Designing a minibinder against 30S ribosomal protein S15

How does a small protein grip a surface where positive charges and oily side chains lie side by side? That is the problem posed by this largely helical site on 30S ribosomal protein S15, where lysines and arginines mingle with leucine, valine and methionine. Covering a hydrocarbon frees it from water, whereas covering a charge costs energy unless a partner takes the water's place.

The target sequence: MTSKSKLKELPKYEKEEVERLIIKLFKEGKKPSEIGHILRDQYGIPKVKMYNLSIREVIKKHVPEERENVPEDLFNLLKKAVIMYNHLQINKKDKRCRHAFQLVESKIRRLAEYYIRKGILPKDWEYSIEKAKLIVK

The starting binder, a minibinder of 64 residues with two helices at the interface: MSDEEERQKALEAQIAILDKKFDYALDKMLELIQRNPDDSKIQKYFDKLMKINKALDIVEKKLQ

The two are predicted to dock like this:
Amino acid sequence: MTSKSKLKELPKYEKEEVERLIIKLFKEGKKPSEIGHILRDQYGIPKVKMYNLSIREVIKKHVPEERENVPEDLFNLLKKAVIMYNHLQINKKDKRCRHAFQLVESKIRRLAEYYIRKGILPKDWEYSIEKAKLIVK
Amino acid sequence: MSDEEERQKALEAQIAILDKKFDYALDKMLELIQRNPDDSKIQKYFDKLMKINKALDIVEKKLQ
Repeated sequence: MTSKSKLKELPKYEKEEVERLIIKLFKEGKKPSEIGHILRDQYGIPKVKMYNLSIREVIKKHVPEERENVPEDLFNLLKKAVIMYNHLQINKKDKRCRHAFQLVESKIRRLAEYYIRKGILPKDWEYSIEKAKLIVK
Repeated sequence: MSDEEERQKALEAQIAILDKKFDYALDKMLELIQRNPDDSKIQKYFDKLMKINKALDIVEKKLQ
């Protein structure tokens, strides 16, 4: 009896809703791989390919719009953060650079908050290292 | 201009100066790390970053 009622529930979301979910999760700082797991585990979407979507391509289309809204001083800090992040992936024992990287991330968050209050950045703009890597490319 | 507005402007000016000093020390530290990660001057710029950040924390708390 119960098996008949569940056959029609898999395509629960429209393509555009899935795209908006991906962007929302990315804005929260989730990595593309984490987004895939969240969509599967929390939203019942096992593969976004069923919508002819790629998580990375959806994010890649979104980032150029945010790039154009980023002031030059914030962009320069994001560049430095990415440089430090890449160095730390290779040199994991560099405690001085790790500490300085954390300070740079704090400066980025404070500057972004200021620009949100000024209306230059969207209210839902949030820093993440994943976003920074895409903006500075 | 009120006394509070003058105080805020003075604190914001201090923050701007400290931010410039932070950015300079950071750029020098990163340049040295990329060129010679064993350069003794790296510690000098790291110590400057820590002192500047401590000063920023103090000034920013005064704006709260």

All structures and binding effects here are computed predictions, not measurements. Each variant makes changes to the baseline, the best binder so far, and is compared with it.

True or false: does L49M strengthen binding to the target? False; predicted binding gets weaker. Leu49, on the binder's second helix, only grazes the target's Ala100, while methionine settles against it. The closer contact does not explain the loss, and the starting design remains the baseline.

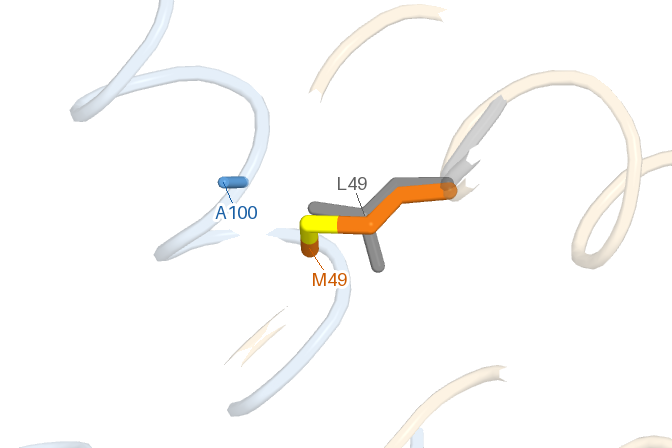
L49M beside the target's Ala100, with the old side chain gray, the new one orange and the target blue. Only one of the repeated predictions is pictured each time, with dashes for its possible hydrogen bonds; only those that persist from model to model count as bonds in the text.

How does D19S/Q43N/L49A/E60D stack up against the baseline? Far behind it in predicted binding. In the baseline, the binder's Asp19 and Glu60 form salt bridges with the target's Lys107 and Arg110 respectively, and binder Gln43 hydrogen-bonds to target Arg96. Every change shortens a side chain, which may leave partners out of reach, but the variant cannot be placed reliably on the target, so its contacts are unknown.

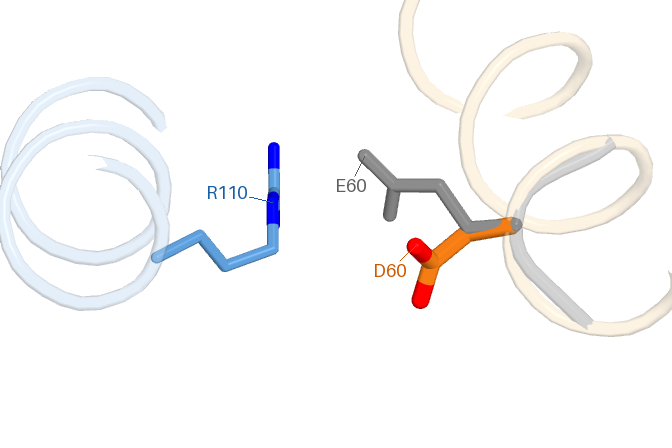
E60D near the target's Arg110, with the variant overlaid on the earlier design's pose.

Is M29E/Q34M favorable or unfavorable for binding? Strongly unfavorable, the prediction says. On the binder's first helix, Met29 rests against the target's Arg96, and Gln34 brushes the target's Ile83. Glutamate might seem a natural partner for arginine, yet no dependable bound arrangement emerges. Losing methionine's nonpolar contact is a possible cause, though the two changes cannot be separated.

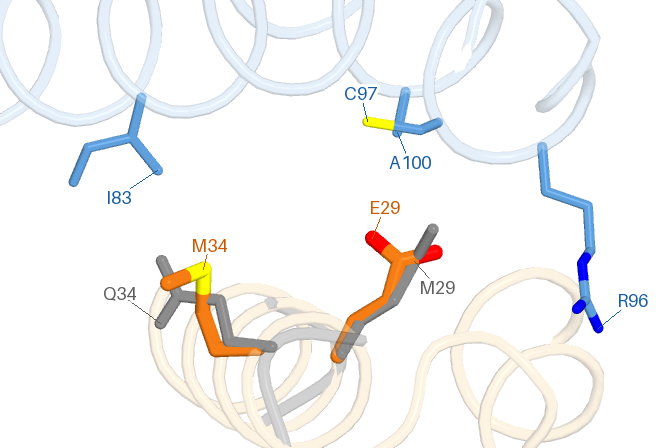
M29E/Q34M overlaid on the earlier design's pose, with the target's Ile83, Arg96, Cys97 and Ala100.

Would swapping the baseline for the D27E variant improve our binder? No, it is a predicted setback. Asp27, on the binder's first helix, forms a salt bridge with the target's Lys80, which glutamate hardly contacts. The charge is the same, so the extra methylene probably puts the carboxylate in a less useful place.

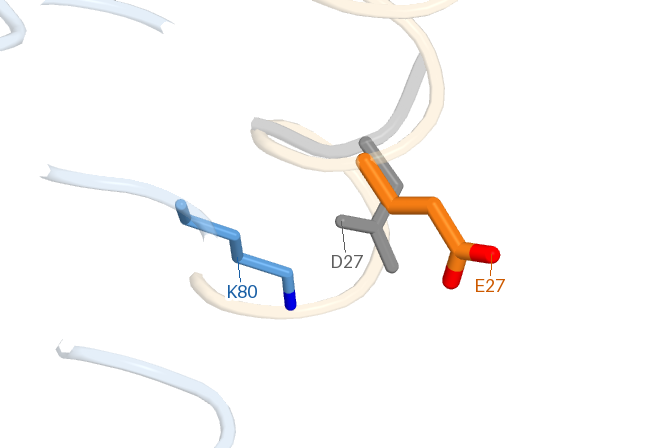
D27E beside the target's Lys80.

Does D19L/D23N give better affinity than the baseline has? Yes, better predicted affinity. These first-helix aspartates give up their salt bridges with the target's Lys107. The binder's Leu19 now lies against target Leu111, while its Asn23 skims the target's Asn76, Leu77 and Lys80. Farther along, binder Glu12 gains packing and a hydrogen bond with target Tyr114, plus a salt bridge with target Lys118. The new contacts apparently outweigh the old, and the pair is carried forward.

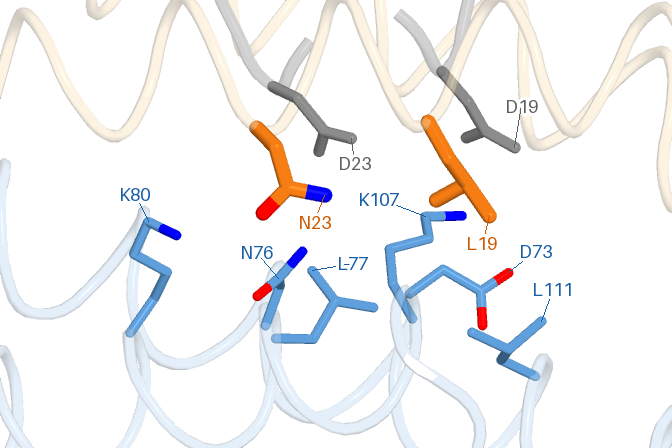
D19L/D23N among the target's Asp73, Asn76, Leu77, Lys80, Lys107 and Leu111.

Is it true or false that K61D strengthens binding? True, modelled binding improves. Lys61, near the end of the binder's second helix, has no lasting contact with the target. Aspartate there forms a salt bridge with the target's Arg110, and the binder's Asp57 gains one with the same arginine. Reversing the charge plausibly turns repulsion into attraction, and K61D joins the baseline.

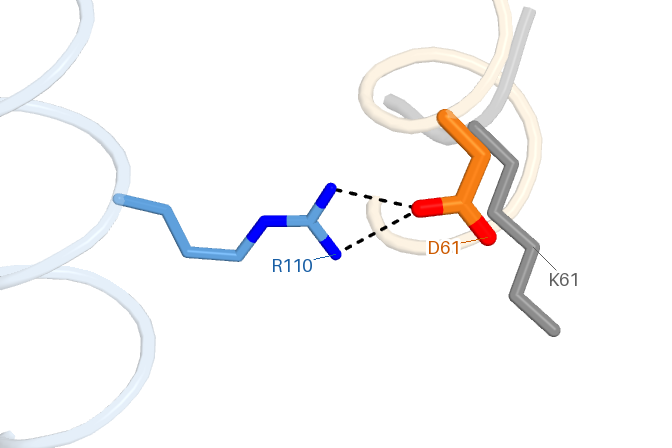
K61D beside the target's Arg110.

Where does N23A/I42M/L63P/Q64N stand against the baseline? Far behind it in computed binding. Binder position 23 stays at the fringe, 42 still leans on target Arg96, and 64 remains unengaged. The clearest loss is the packing of binder Leu63 against target Tyr114. Proline also tends to disrupt helices, so L63P is the likeliest culprit, and new packing by the binder's Met29 and Ile33 does not compensate.

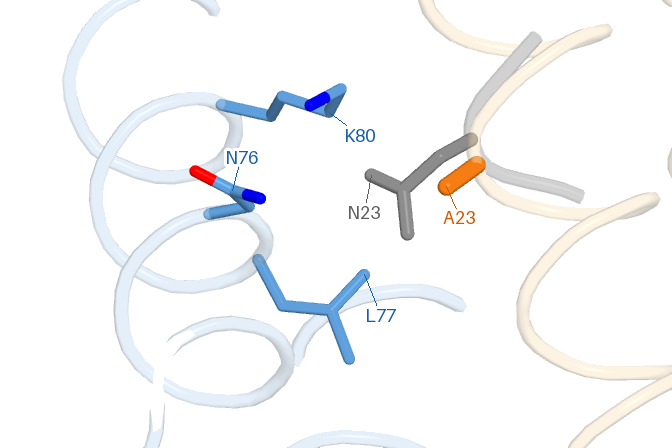
N23A near the target's Asn76, Leu77 and Lys80.

Would you call I42D/D61E favorable or unfavorable? Unfavorable for predicted binding. On the binder's second helix, position 42 trades packing against target Arg96 for a salt bridge with it, while position 61 loses its salt bridge with target Arg110. The longer acid may fit poorly at 61, or the new pair at 42 may not repay the cost of shedding water. Extra packing along the first helix fails to rescue the variant.

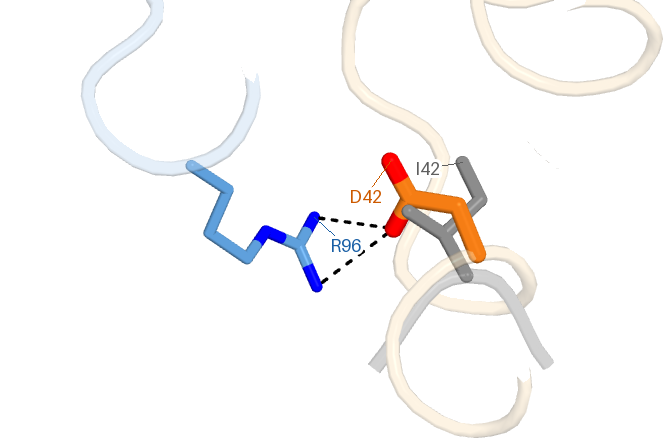
I42D beside the target's Arg96.

Would moving to E12K/D57Y/D61E/Q64R improve our binder? No, the prediction is a large setback. The binder's Lys12 keeps only a faint touch on target Tyr114 and loses the salt bridge to target Lys118. Its Tyr57 gives up pairing with the target's Lys107 and Arg110, its Glu61 lets go of that arginine, and its Arg64 finds no partner. Making the binder more positive probably suits this basic surface badly.

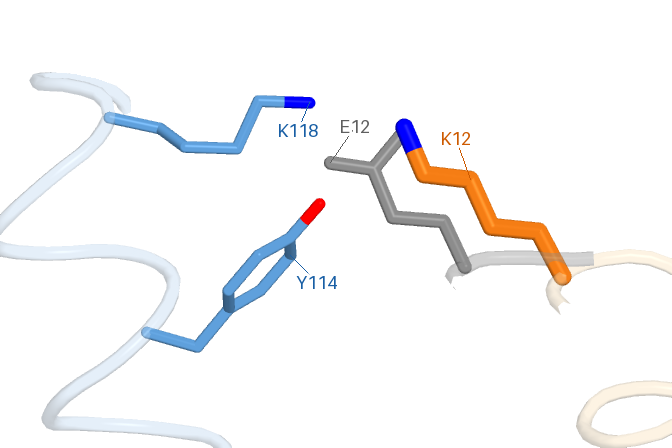
E12K near the target's Tyr114 and Lys118.

Does P37Q/Q64E raise affinity above the baseline's? No, predicted affinity is about equal. The binder's loop position 37 loses a glancing contact with target Arg96, and its terminal position 64 gains one with target Arg117. Both look peripheral, and even a new salt bridge from binder Asp39 to target Arg96 brings no clear gain. The baseline stays.

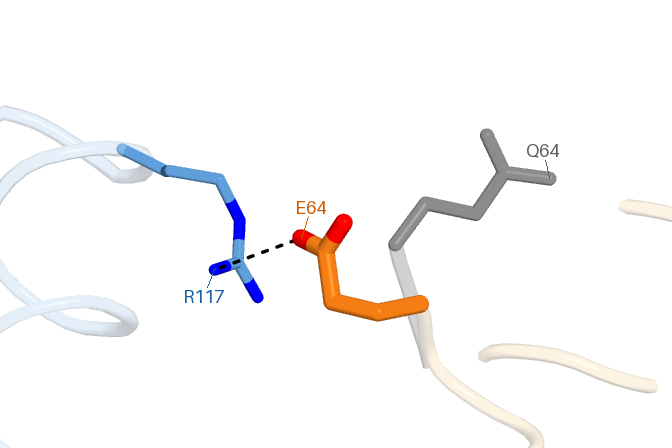
Q64E near the target's Arg117.

True or false: does L30T/L49K/N53D/E60G tighten binding? False; predicted binding gets much weaker. In the baseline, binder Leu30 meets target Met84, binder Asn53 touches target Leu103 and hydrogen-bonds to target Lys107, and binder Glu60 pairs with the target's Lys107 and Arg110. The variant has no trustworthy placement. Polar groups facing nonpolar surface and a helix-loosening glycine could each contribute.

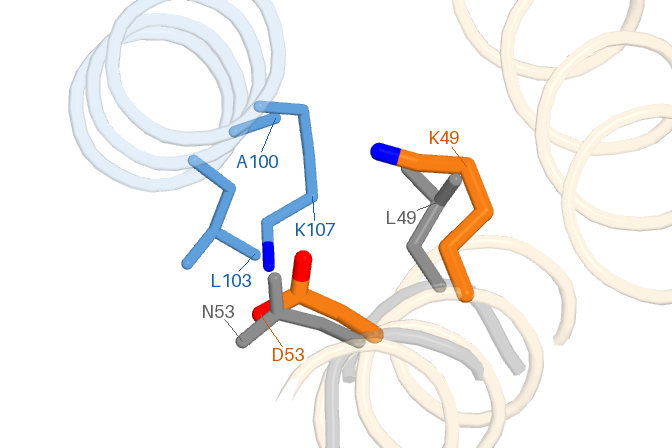
L49K/N53D overlaid on the earlier design's pose, with the target's Ala100, Leu103 and Lys107.

How does Q8D/Q43Y/F46N/N53Q compare with the baseline? It falls far behind in modelled binding. On the binder's second helix, Phe46 covers the target's Arg96, His99 and Ala100, whereas asparagine hydrogen-bonds to that histidine and the arginine's backbone. Binder positions 43 and 53 lose their hydrogen bonds to target Arg96 and Lys107 respectively, and position 8 loses a marginal contact. The new hydrogen bonds seem a poor exchange for all this.

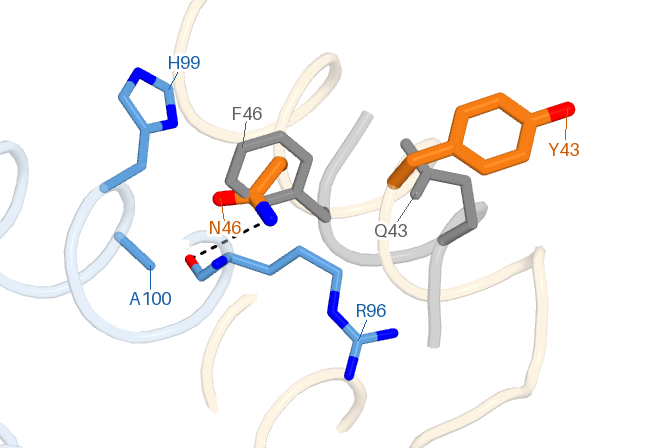
Q43Y/F46N with the target's Arg96, His99 and Ala100.

Is E60N/D61Y favorable for binding, or unfavorable? Unfavorable, as computed. The binder's Asn60 still lies against target Arg110 but cannot form salt bridges, and its Tyr61 makes no stable contact. Binder Asp57 also loses its bridge to that arginine. Stripping the arginine of its acidic partners is a reasonable explanation.

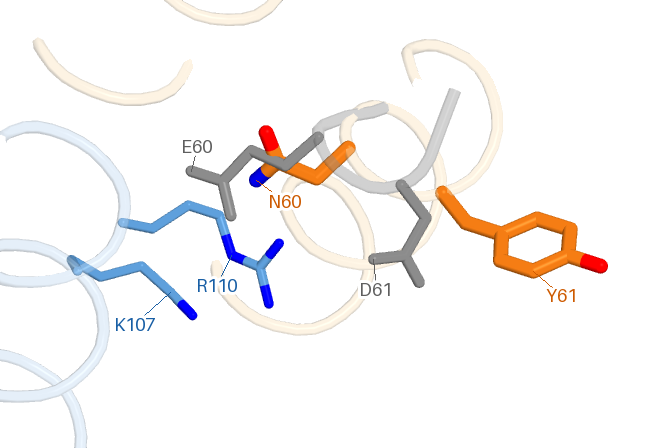
E60N/D61Y with the target's Lys107 and Arg110.

Would replacing the baseline with L30I/I33M/F46L/E60L improve our binder? Yes, it is a predicted improvement. On the binder's first helix, Ile30 reaches the target's Lys80 and Ile83 as well as Met84, and Met33 exchanges faint contacts for packing against target Cys97. Binder Leu46 keeps phenylalanine's partners. Binder Leu60 loses its salt bridges but stays against target Arg110, which the binder's Asp57 and Asp61 still serve. Broader nonpolar contact may explain the gain, though no change is tested alone. All four enter the baseline.

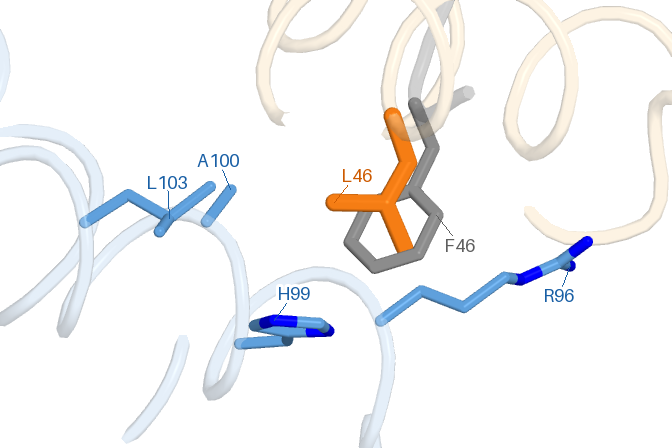
F46L with the target's Arg96, His99, Ala100 and Leu103.

Does I15L/L49M offer better affinity than this baseline? No, expected affinity is about equal. The binder's Leu15 reaches target Tyr114, where isoleucine had no consistent contact, and its Met49 sits closer to the target's Ala100 and Leu103. Meanwhile, binder Phe22 loses packing with target Leu103, and binder Leu63 loses a backbone hydrogen bond to target Arg117. Gains and losses may cancel, and neither change is kept.

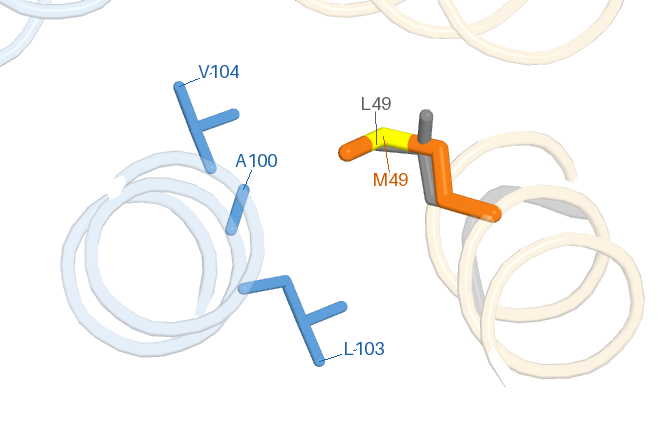
L49M with the target's Ala100, Leu103 and Val104.

Is it true or false that E12Q/L49S/L56R/L63K strengthens binding? False; computed binding is far weaker. In the baseline, binder Glu12 pairs with target Lys118, and the binder's Leu56 and Leu63 rest on the target's Lys107 and Tyr114 respectively. No convincing complex emerges for the variant. It removes an acid and turns those leucines into cations, so repulsion and lost packing are both plausible.

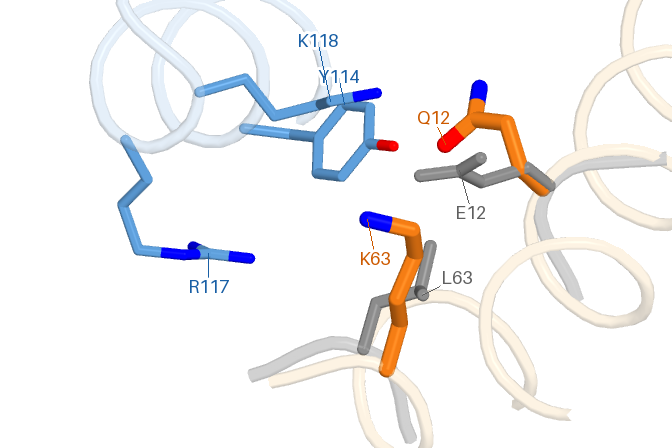
E12Q/L63K overlaid on the earlier design's pose, with the target's Tyr114, Arg117 and Lys118.

How does E12V/D39E/L46N/L49M stack up against the baseline? Far behind it in predicted binding. The binder's Val12 loses the hydrogen bond to target Tyr114 and the salt bridge to target Lys118. Its Asn46 replaces leucine's packing with a hydrogen bond to target His99, and its Met49 makes only light contact. A new salt bridge from Glu39, in the binder's loop, to target Arg96 apparently cannot offset the losses.

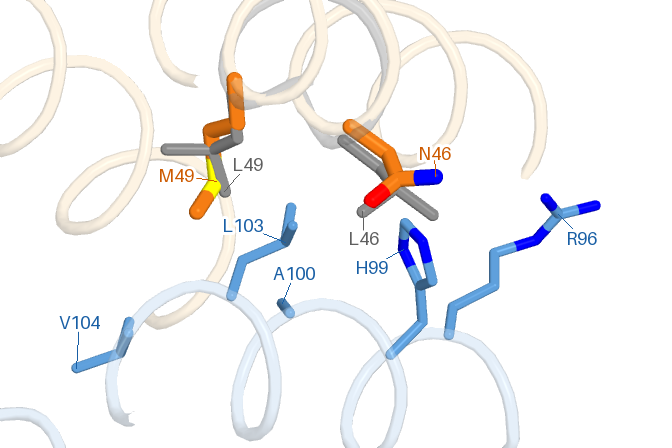
L46N/L49M with the target's Arg96, His99, Ala100, Leu103 and Val104.

The best design overall carries D19L/D23N/L30I/I33M/F46L/E60L/K61D. It is predicted to bind far better than the starting design, and its interface is modelled with confidence.

Its sequence: MSDEEERQKALEAQIAILLKKFNYALDKMIELMQRNPDDSKIQKYLDKLMKINKALDIVLDKLQ

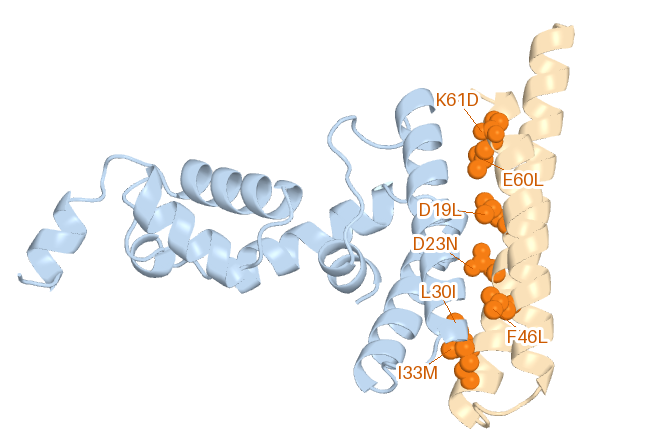
The whole final complex, with the target pale blue, the binder pale orange and the side chains that differ from the start as orange spheres.

What, then, does this target want from a binder? The predictions favor a largely nonpolar face. On the binder's first helix, Leu19, Phe22, Leu26, Met29, Ile30 and Met33 cover a target surface that includes Leu77, Ile83, Met84, Cys97, Val104 and Leu111. On its second, Ile42, Leu46 and Met50 meet the region around target Arg96 and His99, while leucines 56, 60 and 63 lie against the target's Lys107, Arg110 and Tyr114. Lysine and arginine have long hydrocarbon stems, so they offer packing surface as well as charge. Binder position 46 accepts phenylalanine or leucine, whereas both variants with asparagine there, each carrying other changes, fare much worse.

Around that face, the predictions favor well-placed acids: binder Glu12 for target Tyr114 and Lys118, binder Asp27 for target Lys80, and binder Asp57 and Asp61 for target Arg110. The binder's Asn23 and Asn53 add hydrogen bonds to the target's Lys80 and Lys107. Evidence is most direct for aspartate at 27 and 61, where single changes isolate the effect.

The predictions argue against lengthening those two aspartates and against methionine alone at binder position 49. Less directly, because the changes come in groups, they discourage added positive charge, polar replacements in the nonpolar face, and proline or glycine in the second helix. They do not call for keeping every salt bridge: the best design does without those at binder positions 19, 23 and 60, and makes packing contacts or a hydrogen bond there.